A tryptophan with two acidic side chains nearby marks one end of a binding site on an Hpt domain-containing protein from Alphaproteobacteria. The rest of the site is mostly helical, with stretches of hydrophobic surface and more acidic residues. Our starting point is an 82-residue minibinder. All structures and changes in binding described here are predictions, not measurements.

Target sequence: MSGTSKPEFIQPPSTLKDKVAITNDGVDLDALEQAELLIAGMQGSYLEWVEEDLKKIYALYAQAQQETGSRKPVFKDIFSVAHDVKGQGGSFNYPLMTIIGNLLCRFLERLEAEDTEPKDSHMAVVKVHIDAMRLVISQRMEGEGGRAGDNLVRGLNAALSKIQPPKDPAKS

Starting binder: SDREEGIEFIEELKGMSDEERLEEIKKLLREPIPTSLILKKIMLAAGFIKDEKTREEALKEMKENLSGRLFPIVEEYLKIVR

Co-folded model of the target and the binder:
Amino acid sequence: MSGTSKPEFIQPPSTLKDKVAITNDGVDLDALEQAELLIAGMQGSYLEWVEEDLKKIYALYAQAQQETGSRKPVFKDIFSVAHDVKGQGGSFNYPLMTIIGNLLCRFLERLEAEDTEPKDSHMAVVKVHIDAMRLVISQRMEGEGGRAGDNLVRGLNAALSKIQPPKDPAKS
Amino acid sequence: SDREEGIEFIEELKGMSDEERLEEIKKLLREPIPTSLILKKIMLAAGFIKDEKTREEALKEMKENLSGRLFPIVEEYLKIVR
């Protein structure tokens, strides 16, 4: 394209230039680089998104604490946020966020399927899940988080089993 | 080696029809734990689809199956590379 080059030095034996020329795929490599840049740029955006989600879910938790009628509507809103957390974390190396979000989604879905009015014991389960989410983010617990991540997930499963005993492990 | 896998995936995409590219996107969308590499592959495959109808179907699949925050990333990418 630009036919003029003005080398200050003789280029090395063209290995780098040969790769560029051989990769007439400069357009393809540019497309790859653009995808990589957008994803890398979204790492900071992910942290902003999840901080917004955490603020939202804590506000919903507080709203449910003060509810004098049914907590079911606010629990549906909590589910919506948990579902977003579940759907996003793995793309940005936070699979713990996806795991915790999934556990909370399963808990909330079972409450809704059984038409259970959420009581203070269910609020406590929500609280430990959202506290776990905050911990993962505040500690930048990427990946599965090692022993700390294992302990976190084990504690959540214990809380879940206590309030929602498994019906049939073969079906889950 | 995610970059190397991206380069290899581009070579695979060159050998696919647009229908095969769409099917690949559907497979990637079904991964239970998505990663940044999976998202990158979805974006690359979508960028290779040339047929208008196939592209619209791919966008529909991605909009329905990616989170509401990830789908705009794909849209932005497609504006850049098209």
């Amino acid at each position: 394209m630009s036919g003029t080059s003005k080398p200050e030095f003789i280029q090395p034996p063209s290995t780098l230039k040969d790769k560029v020329a051989i990769t007439n795929d400069g357009v393809d490599l540019d497309a790859l680089e653009q995808a990589e840049l957008l994803i890398a740029g979204m790492q900071g955006s992910y942290l902003e998104w999840v901080e917004e989600d955490l603020k939202k879910i804590y506000a919903l938790y507080a709203q449910a604490q003060q509810e004098t009628g049914s907590r079911k509507p606010v629990f549906k809103d909590i589910f919506s946020v948990a579902h977003d957390v579940k759907g996003q974390g793995g793309s940005f190396n936070y699979p713990l966020m996806t795991i915790i979000g999934n556990l909370l989604c399963r808990f909330l879905e079972r409450l809704e399927a059984e038409d259970t009015e959420p009581k203070d014991s269910h609020m406590a389960v929500v609280k430990v899940h959202i506290d776990a989410m905050r911990l993962v983010i505040s500690q930048r617990m990427e990946g599965e988080g090692g022993r700390a991540g294992d302990n976190l997930v084990r504690g959540l499963n214990a809380a879940l089993s206590k309030i929602q005993p498994p019906k049939d492990p073969a079906k889950s | 080696s995610d970059r190397e896998e991206g380069i290899e995936f581009i070579e695979e995409l060159k050998g696919m029809s647009d229908e095969e590219r769409l099917e690949e996107i559907k497979k990637l969308l079904r991964e239970p734990i998505p990663t940044s590499l999976i998202l990158k592959k979805i974006m690359l495959a979508a960028g290779f689809i040339k047929d208008e109808k196939t592209r619209e179907e791919a966008l529909k699949e991605m909009k329905e199956n990616l989170s509401g925050r990830l789908f705009p990333i794909v849209e932005e990418y497609l504006k850049i590379v098209r």

Every mutation is in the binder, and each candidate is made from, and compared with, the best design so far.

The first candidate combines K14R, I33V, M43Y and R69D. K14 pairs with target D25 and D28, I33 grazes target P95 and T98, and M43 rests on target A35, L38 and I39. R69, in a loop, lies against target W49, hydrogen-bonds to Q88 and forms salt bridges with E52 and D53. The calculation strongly disfavors the set and yields no reliable pose. An aspartate facing two target carboxylates is a plausible culprit, as is a bulky ring at position 43.

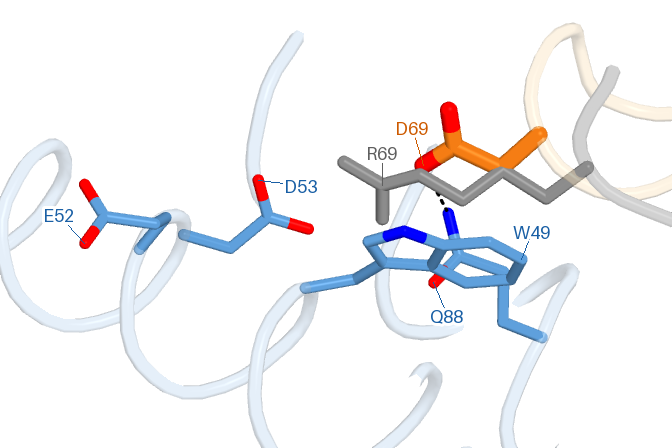
R69D near target W49, E52, D53 and Q88, with the old side chain in gray, the new one in orange and target residues in blue. These views use one predicted model apiece and draw its polar contacts as dashes; the text goes by what most predictions agree on, which may be fewer bonds.

M43N and L44A change neighbors on helix 3, where M43 covers target A35, L38 and I39, and L44 meets target L32. The pair is predicted to weaken binding greatly, and the binder cannot be placed with confidence. Both mutations remove nonpolar surface, probably leaving the target's hydrophobic helix face poorly covered.

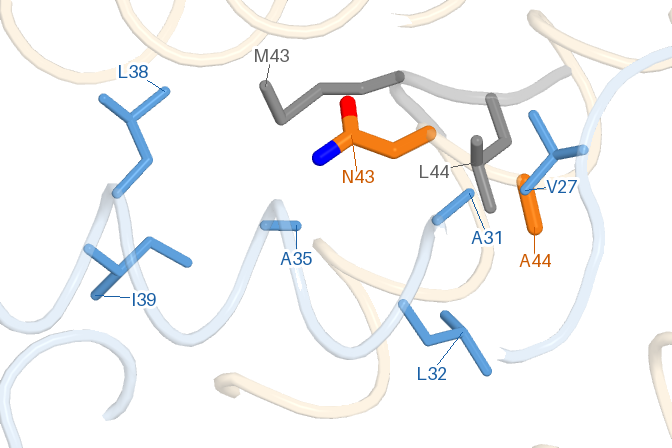
M43N and L44A with target V27, A31, L32, A35, L38 and I39.

Next come T35L and R69I. T35 only brushes target G90 and S91, while R69 has its network around target W49. Affinity is expected to fall sharply. L35 remains marginal, and I69 keeps the tryptophan contact but loses both salt bridges and the hydrogen bond. Hydrophobic contact alone seems a poor substitute for arginine here.

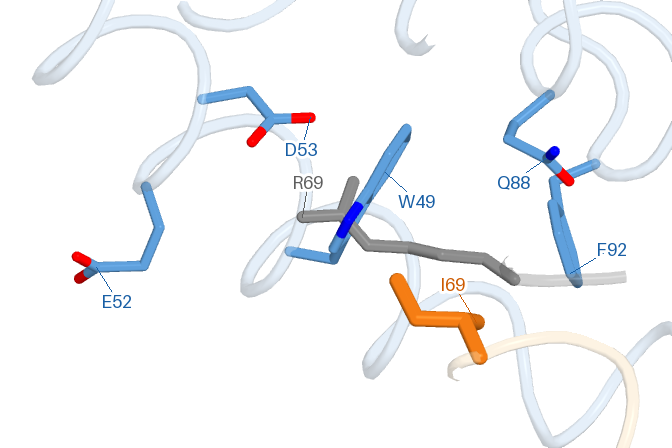
R69I with target W49, E52, D53, Q88 and F92.

Another candidate carries I7E, L39F, S67A and R69V. I7 touches target L29 and L39 touches target I39, while S67 and R69 both meet target Q88. These mutations are predicted to destabilize the complex. F39 keeps its partner and A67 adds target G87, but E7 leaves L29, and V69 touches W49 and Q88 without any polar bonds. The missing charge at 69 may again contribute.

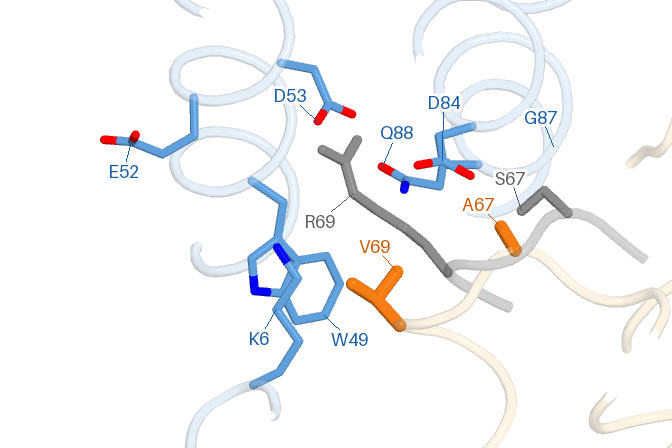
R69V and S67A with target W49, E52, D53, D84, G87 and Q88.

T35V alters the threonine skimming target G90 and S91, and M43Q replaces the methionine on target A35, L38 and I39. The result is heavily disfavored by the calculation, with no dependable pose. Glutamine is close to methionine in length, so its polar amide is the likelier problem, though T35V could share the blame.

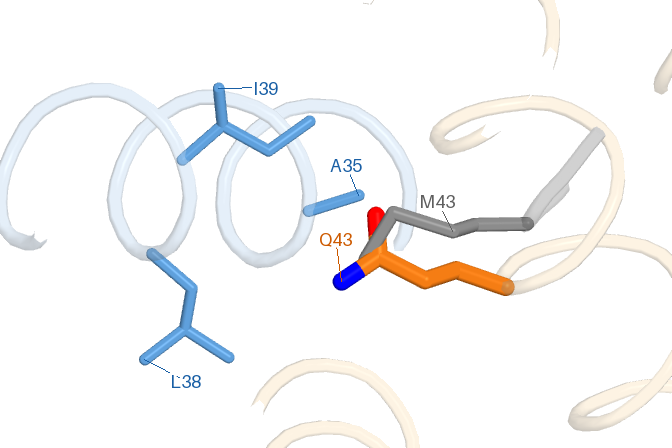
M43Q with target A35, L38 and I39.

S36N, K40Y, S67T and V81E are spread along the interface. S36 is just within reach of target I39, G90 and S91, and K40 lies on target L32 and pairs with E36. S67 meets target Q88, and V81 meets target A31. Predicted binding weakens. Yet N36 settles on S91, Y40 spreads along the target helix and hydrogen-bonds to E36, and T67 hydrogen-bonds to Q88. Those gains may be outweighed by lost salt bridges at binder positions 40 and 14, or by the charge of E81 against A31.

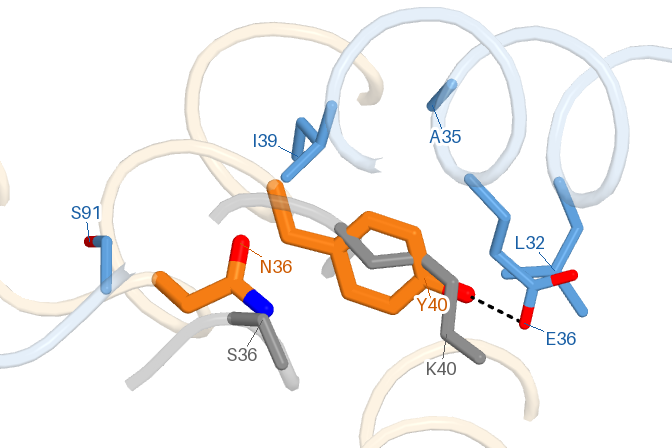
K40Y and S36N with target L32, A35, E36, I39 and S91.

Now consider R3F, K40R, E76W and Y77T. R3 and K40 both pair with target E36. On helix 5, E76 touches target L38, and Y77 covers target Q34, A35 and L38. The calculation predicts a much less stable complex and gives no trustworthy pose. Losing the ring at 77 or the charge at 3 could matter, but the four effects cannot be separated.

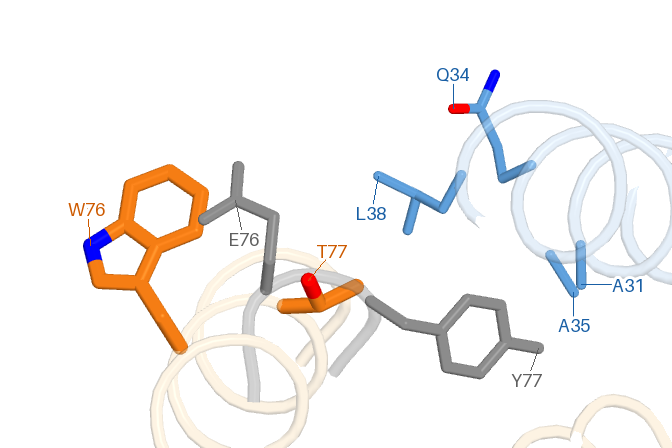
Y77T and E76W, laid onto the earlier design's pose, with target A31, Q34, A35 and L38.

K40I removes the lysine on target L32 and E36, while I73V trims the side chain on target M42. Expected affinity is essentially unchanged, and neither mutation is kept. I40 moves onto target A35 and I39, and V73 touches both L38 and M42. The salt bridge from position 40 appears dispensable, perhaps because nonpolar contact compensates.

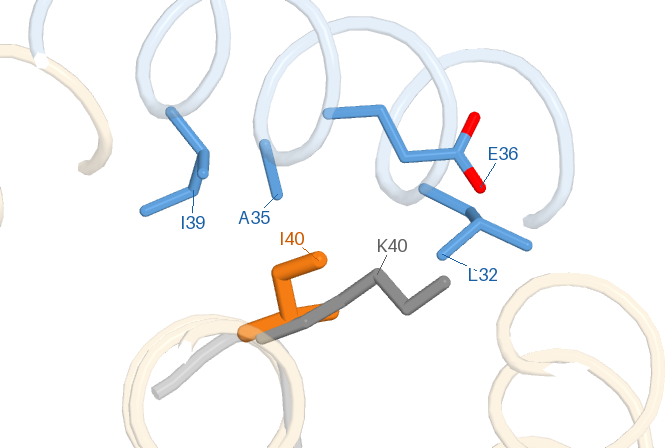
K40I with target L32, A35, E36 and I39.

In the candidate with P34I and F48S, the outgoing proline has a backbone hydrogen bond to the backbone of target S91, and the phenylalanine hardly reaches target D28. The pair is predicted to strengthen binding, and both mutations carry forward. I34 keeps that bond and adds another from its backbone to S91, plausibly because isoleucine has the amide hydrogen that proline lacks. Target V27 now meets binder S48, I10 and L13, while K14 loses both salt bridges. Either end of the interface could supply the gain.

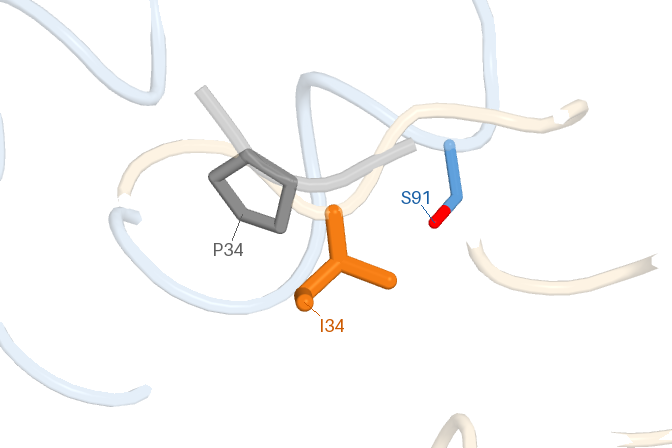
P34I with target S91.

On that background come R3K, K40R, G47A and G68P. R3 and K40 each touch target L32 and pair with E36, G47 grazes target G26, and G68 has no regular partner. The calculation favors this combination, which becomes the best design so far. K3 retains the salt bridge, R40 lies along target A35, E36 and I39, and binder S67 gains a hydrogen bond to target Q88. A47 and P68 make little contact, but replacing glycines may steady the helix and the loop holding R69. K40R also appeared in a strongly disfavored set, so context matters.

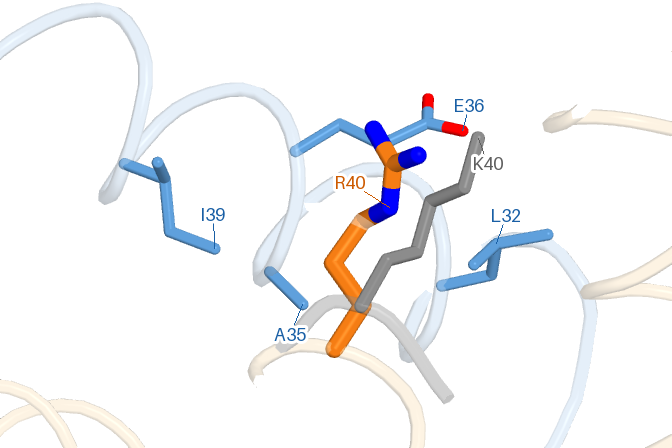
K40R with target L32, A35, E36 and I39.

The following candidate has K3R, R40T, K50T and Y77F. K3 pairs with target E36, R40 spans target A35, E36 and I39, and K50 brushes target D25. Y77 covers target A31, Q34 and A35 and hydrogen-bonds to the A31 backbone. Predicted binding stays about level, so the set is left behind. R3 adds a salt bridge to target E33, T40 keeps only A35, and T50 has no steady contact. F77 preserves the packing without the hydrogen bond, suggesting that the ring matters more than the hydroxyl.

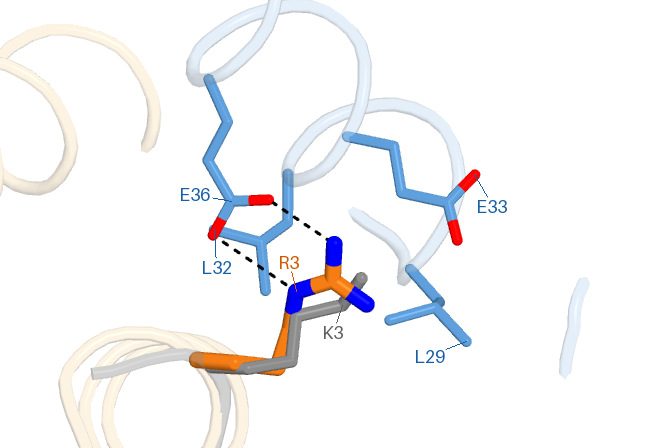
K3R with target L29, L32, E33 and E36.

S48I changes a serine now at the fringe of target V27, and L70I changes a leucine seated on target S91 and F92. Together they are expected to reduce affinity. I48 finds no lasting partner, while I70 keeps F92 but trades S91 for M42. Branching nearer the backbone may fit this spot less well.

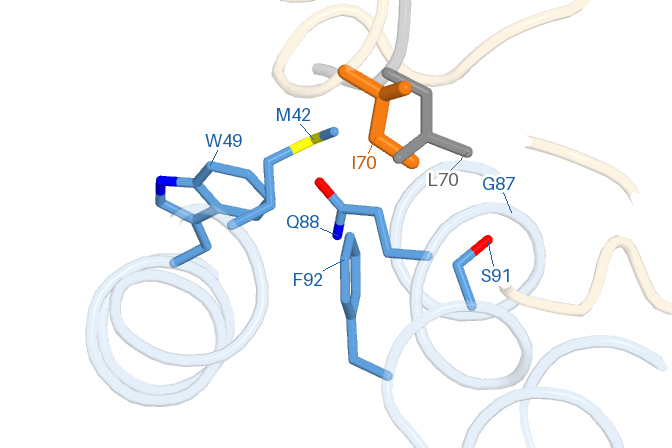
L70I with target M42, W49, G87, Q88, S91 and F92.

R69Y is then paired with L70I, changing the arginine bridged to target E52 and D53 along with the leucine on S91 and F92. This is predicted to destabilize the complex severely. Y69 still touches target W49 and Q88, but the salt bridges vanish, as do the hydrogen bonds to Q88 from binder positions 67 and 69. I70 retains only F92. The previous candidate shared L70I and lost less, which points toward the arginine.

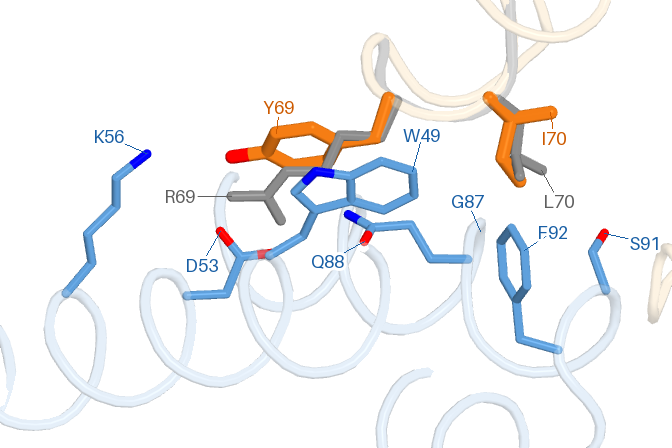
R69Y and L70I, with the old binder laid onto the new pose, beside target W49, D53, Q88, S91 and F92.

With I10L and L70R, the residues replaced sit on target V27, D28 and L32, and on target S91 and F92, respectively. A large drop in affinity is expected. L10 keeps its partners and adds L29. R70 hydrogen-bonds to S91 and the G87 backbone but leaves F92, and those bonds probably fail to repay placing a charge on a hydrophobic patch.

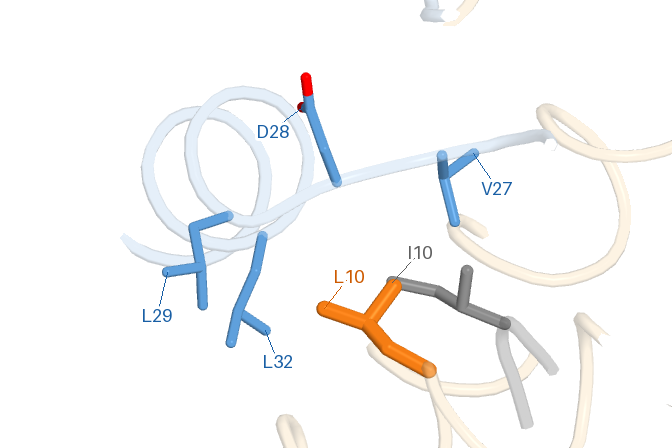
I10L with target V27, D28, L29 and L32.

K3A, L39W, I73S and E76W arrive together. K3 touches target L32 and pairs with E36, L39 meets target I39, I73 spans target L38 and M42, and E76 rests on L38. The calculation disfavors them by a wide margin, and the binder shifts. A3 loses its contacts, S73 loses M42, W39 stays on I39, and W76 reaches the target's own I10. Two bulky additions and two truncations may simply spoil the fit.

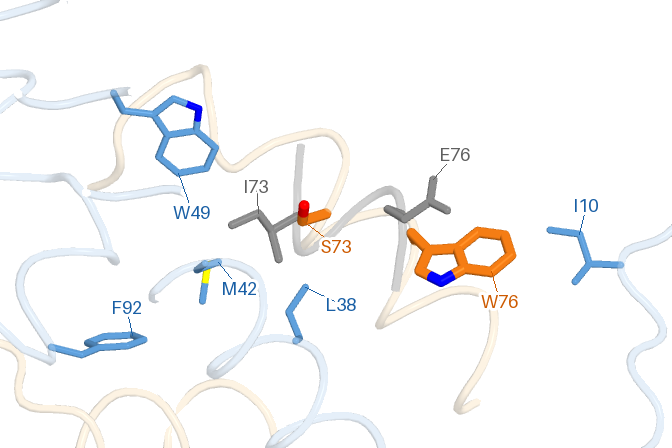
I73S and E76W with target I10, L38, M42, W49 and F92.

Another set is I10P, E11R, S36E and I73L. Binder I10 lies on target V27, D28 and L32, and E11 has no stable partner. S36 skims target I39, G90 and S91, and I73 covers target L38 and M42. Binding is predicted to weaken substantially. Neither P10 nor R11 holds the target, and binder K3 and I7 also let go, consistent with proline disrupting helix 1. E36 in the binder now presses on I39 and S91, and L73 swaps L38 for W49.

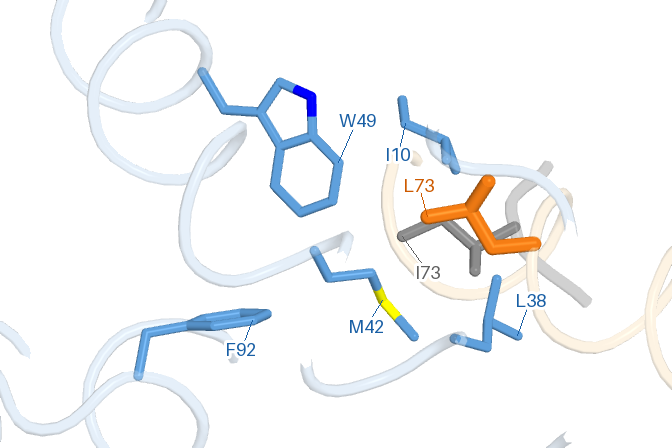
I73L with target I10, L38, M42, W49 and F92.

S36M enlarges the serine near target I39 and S91, while S67A, I73V and V81A shrink residues on target G87 and Q88, on L38 and M42, and on A31, in that order. The predicted complex is far less stable. M36 makes closer contact with I39 and S91, and V73 keeps its partners, but A67 loses the hydrogen bond to Q88 and A81 leaves A31. Since I73V appeared in a neutral pair, the other three look more suspect.

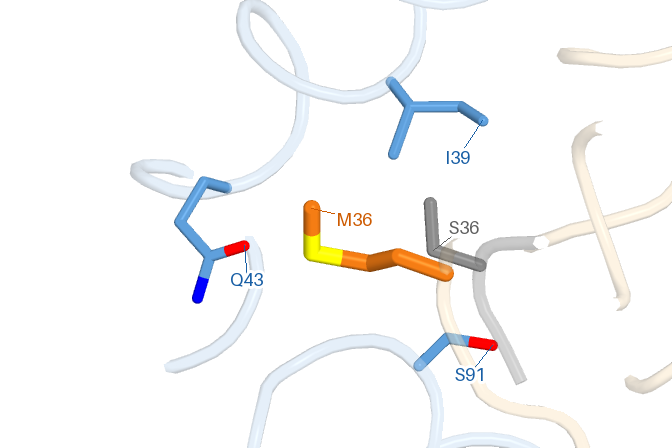
S36M with target I39, Q43 and S91.

I73L and Y77H both fall on helix 5, where I73 touches target L38 and M42, and Y77 engages target A31, Q34 and A35. They are expected to reduce affinity greatly. L73 again exchanges L38 for W49, H77 touches only L38, and binder V81 comes off A31. A smaller, more polar ring may be unable to hold this helix in place, although leucine could also contribute.

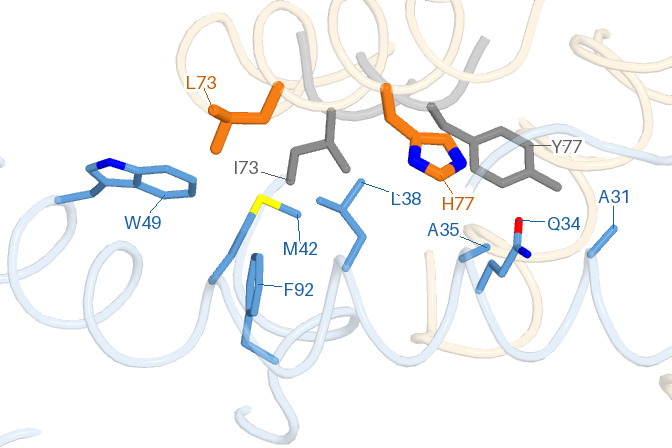
Y77H and I73L with target A31, Q34, A35, L38, M42, W49 and F92.

The best design overall carries R3K, P34I, K40R, G47A, F48S and G68P. It has a confidently modelled interface and is predicted to bind far more strongly than the starting binder.

Final binder: SDKEEGIEFIEELKGMSDEERLEEIKKLLREPIITSLILRKIMLAAASIKDEKTREEALKEMKENLSPRLFPIVEEYLKIVR

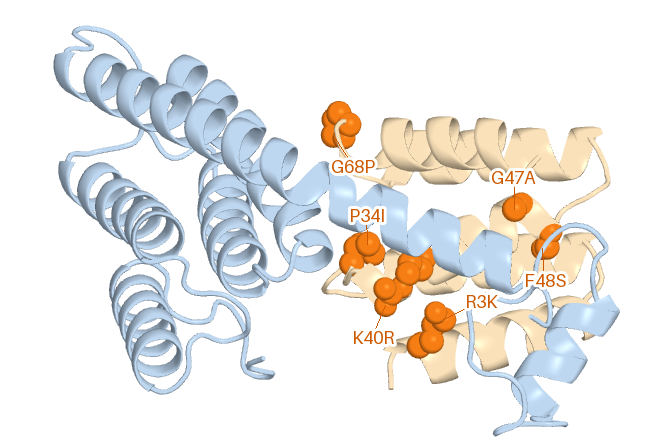
The final complex, with the target in pale blue, the binder in pale orange and side chains that differ from the start as orange spheres.

What does this target want? Most mutations came in groups, so preferences at single positions remain inferences. The predictions favor arginine at binder position 69, lying on target W49 while reaching E52, D53 and Q88, with S67 bonding to Q88 beside it. They also favor hydrophobic cover from the binder: M43 and L44 on the target helix around L32, A35 and I39, leucine at 70 on target F92, isoleucine or perhaps valine at 73 on target M42, and tyrosine or phenylalanine at 77 on target A31, Q34 and A35.

At the edges, the favored design has a backbone at 34 that bonds twice to target S91, a positive charge at 3 for target E36, and nonpolar I10 and V81. Position 40 appears fairly tolerant. The calculations argue against replacing R69 or M43, putting polar side chains at 70 or 73, enlarging S36 and introducing proline into helix 1.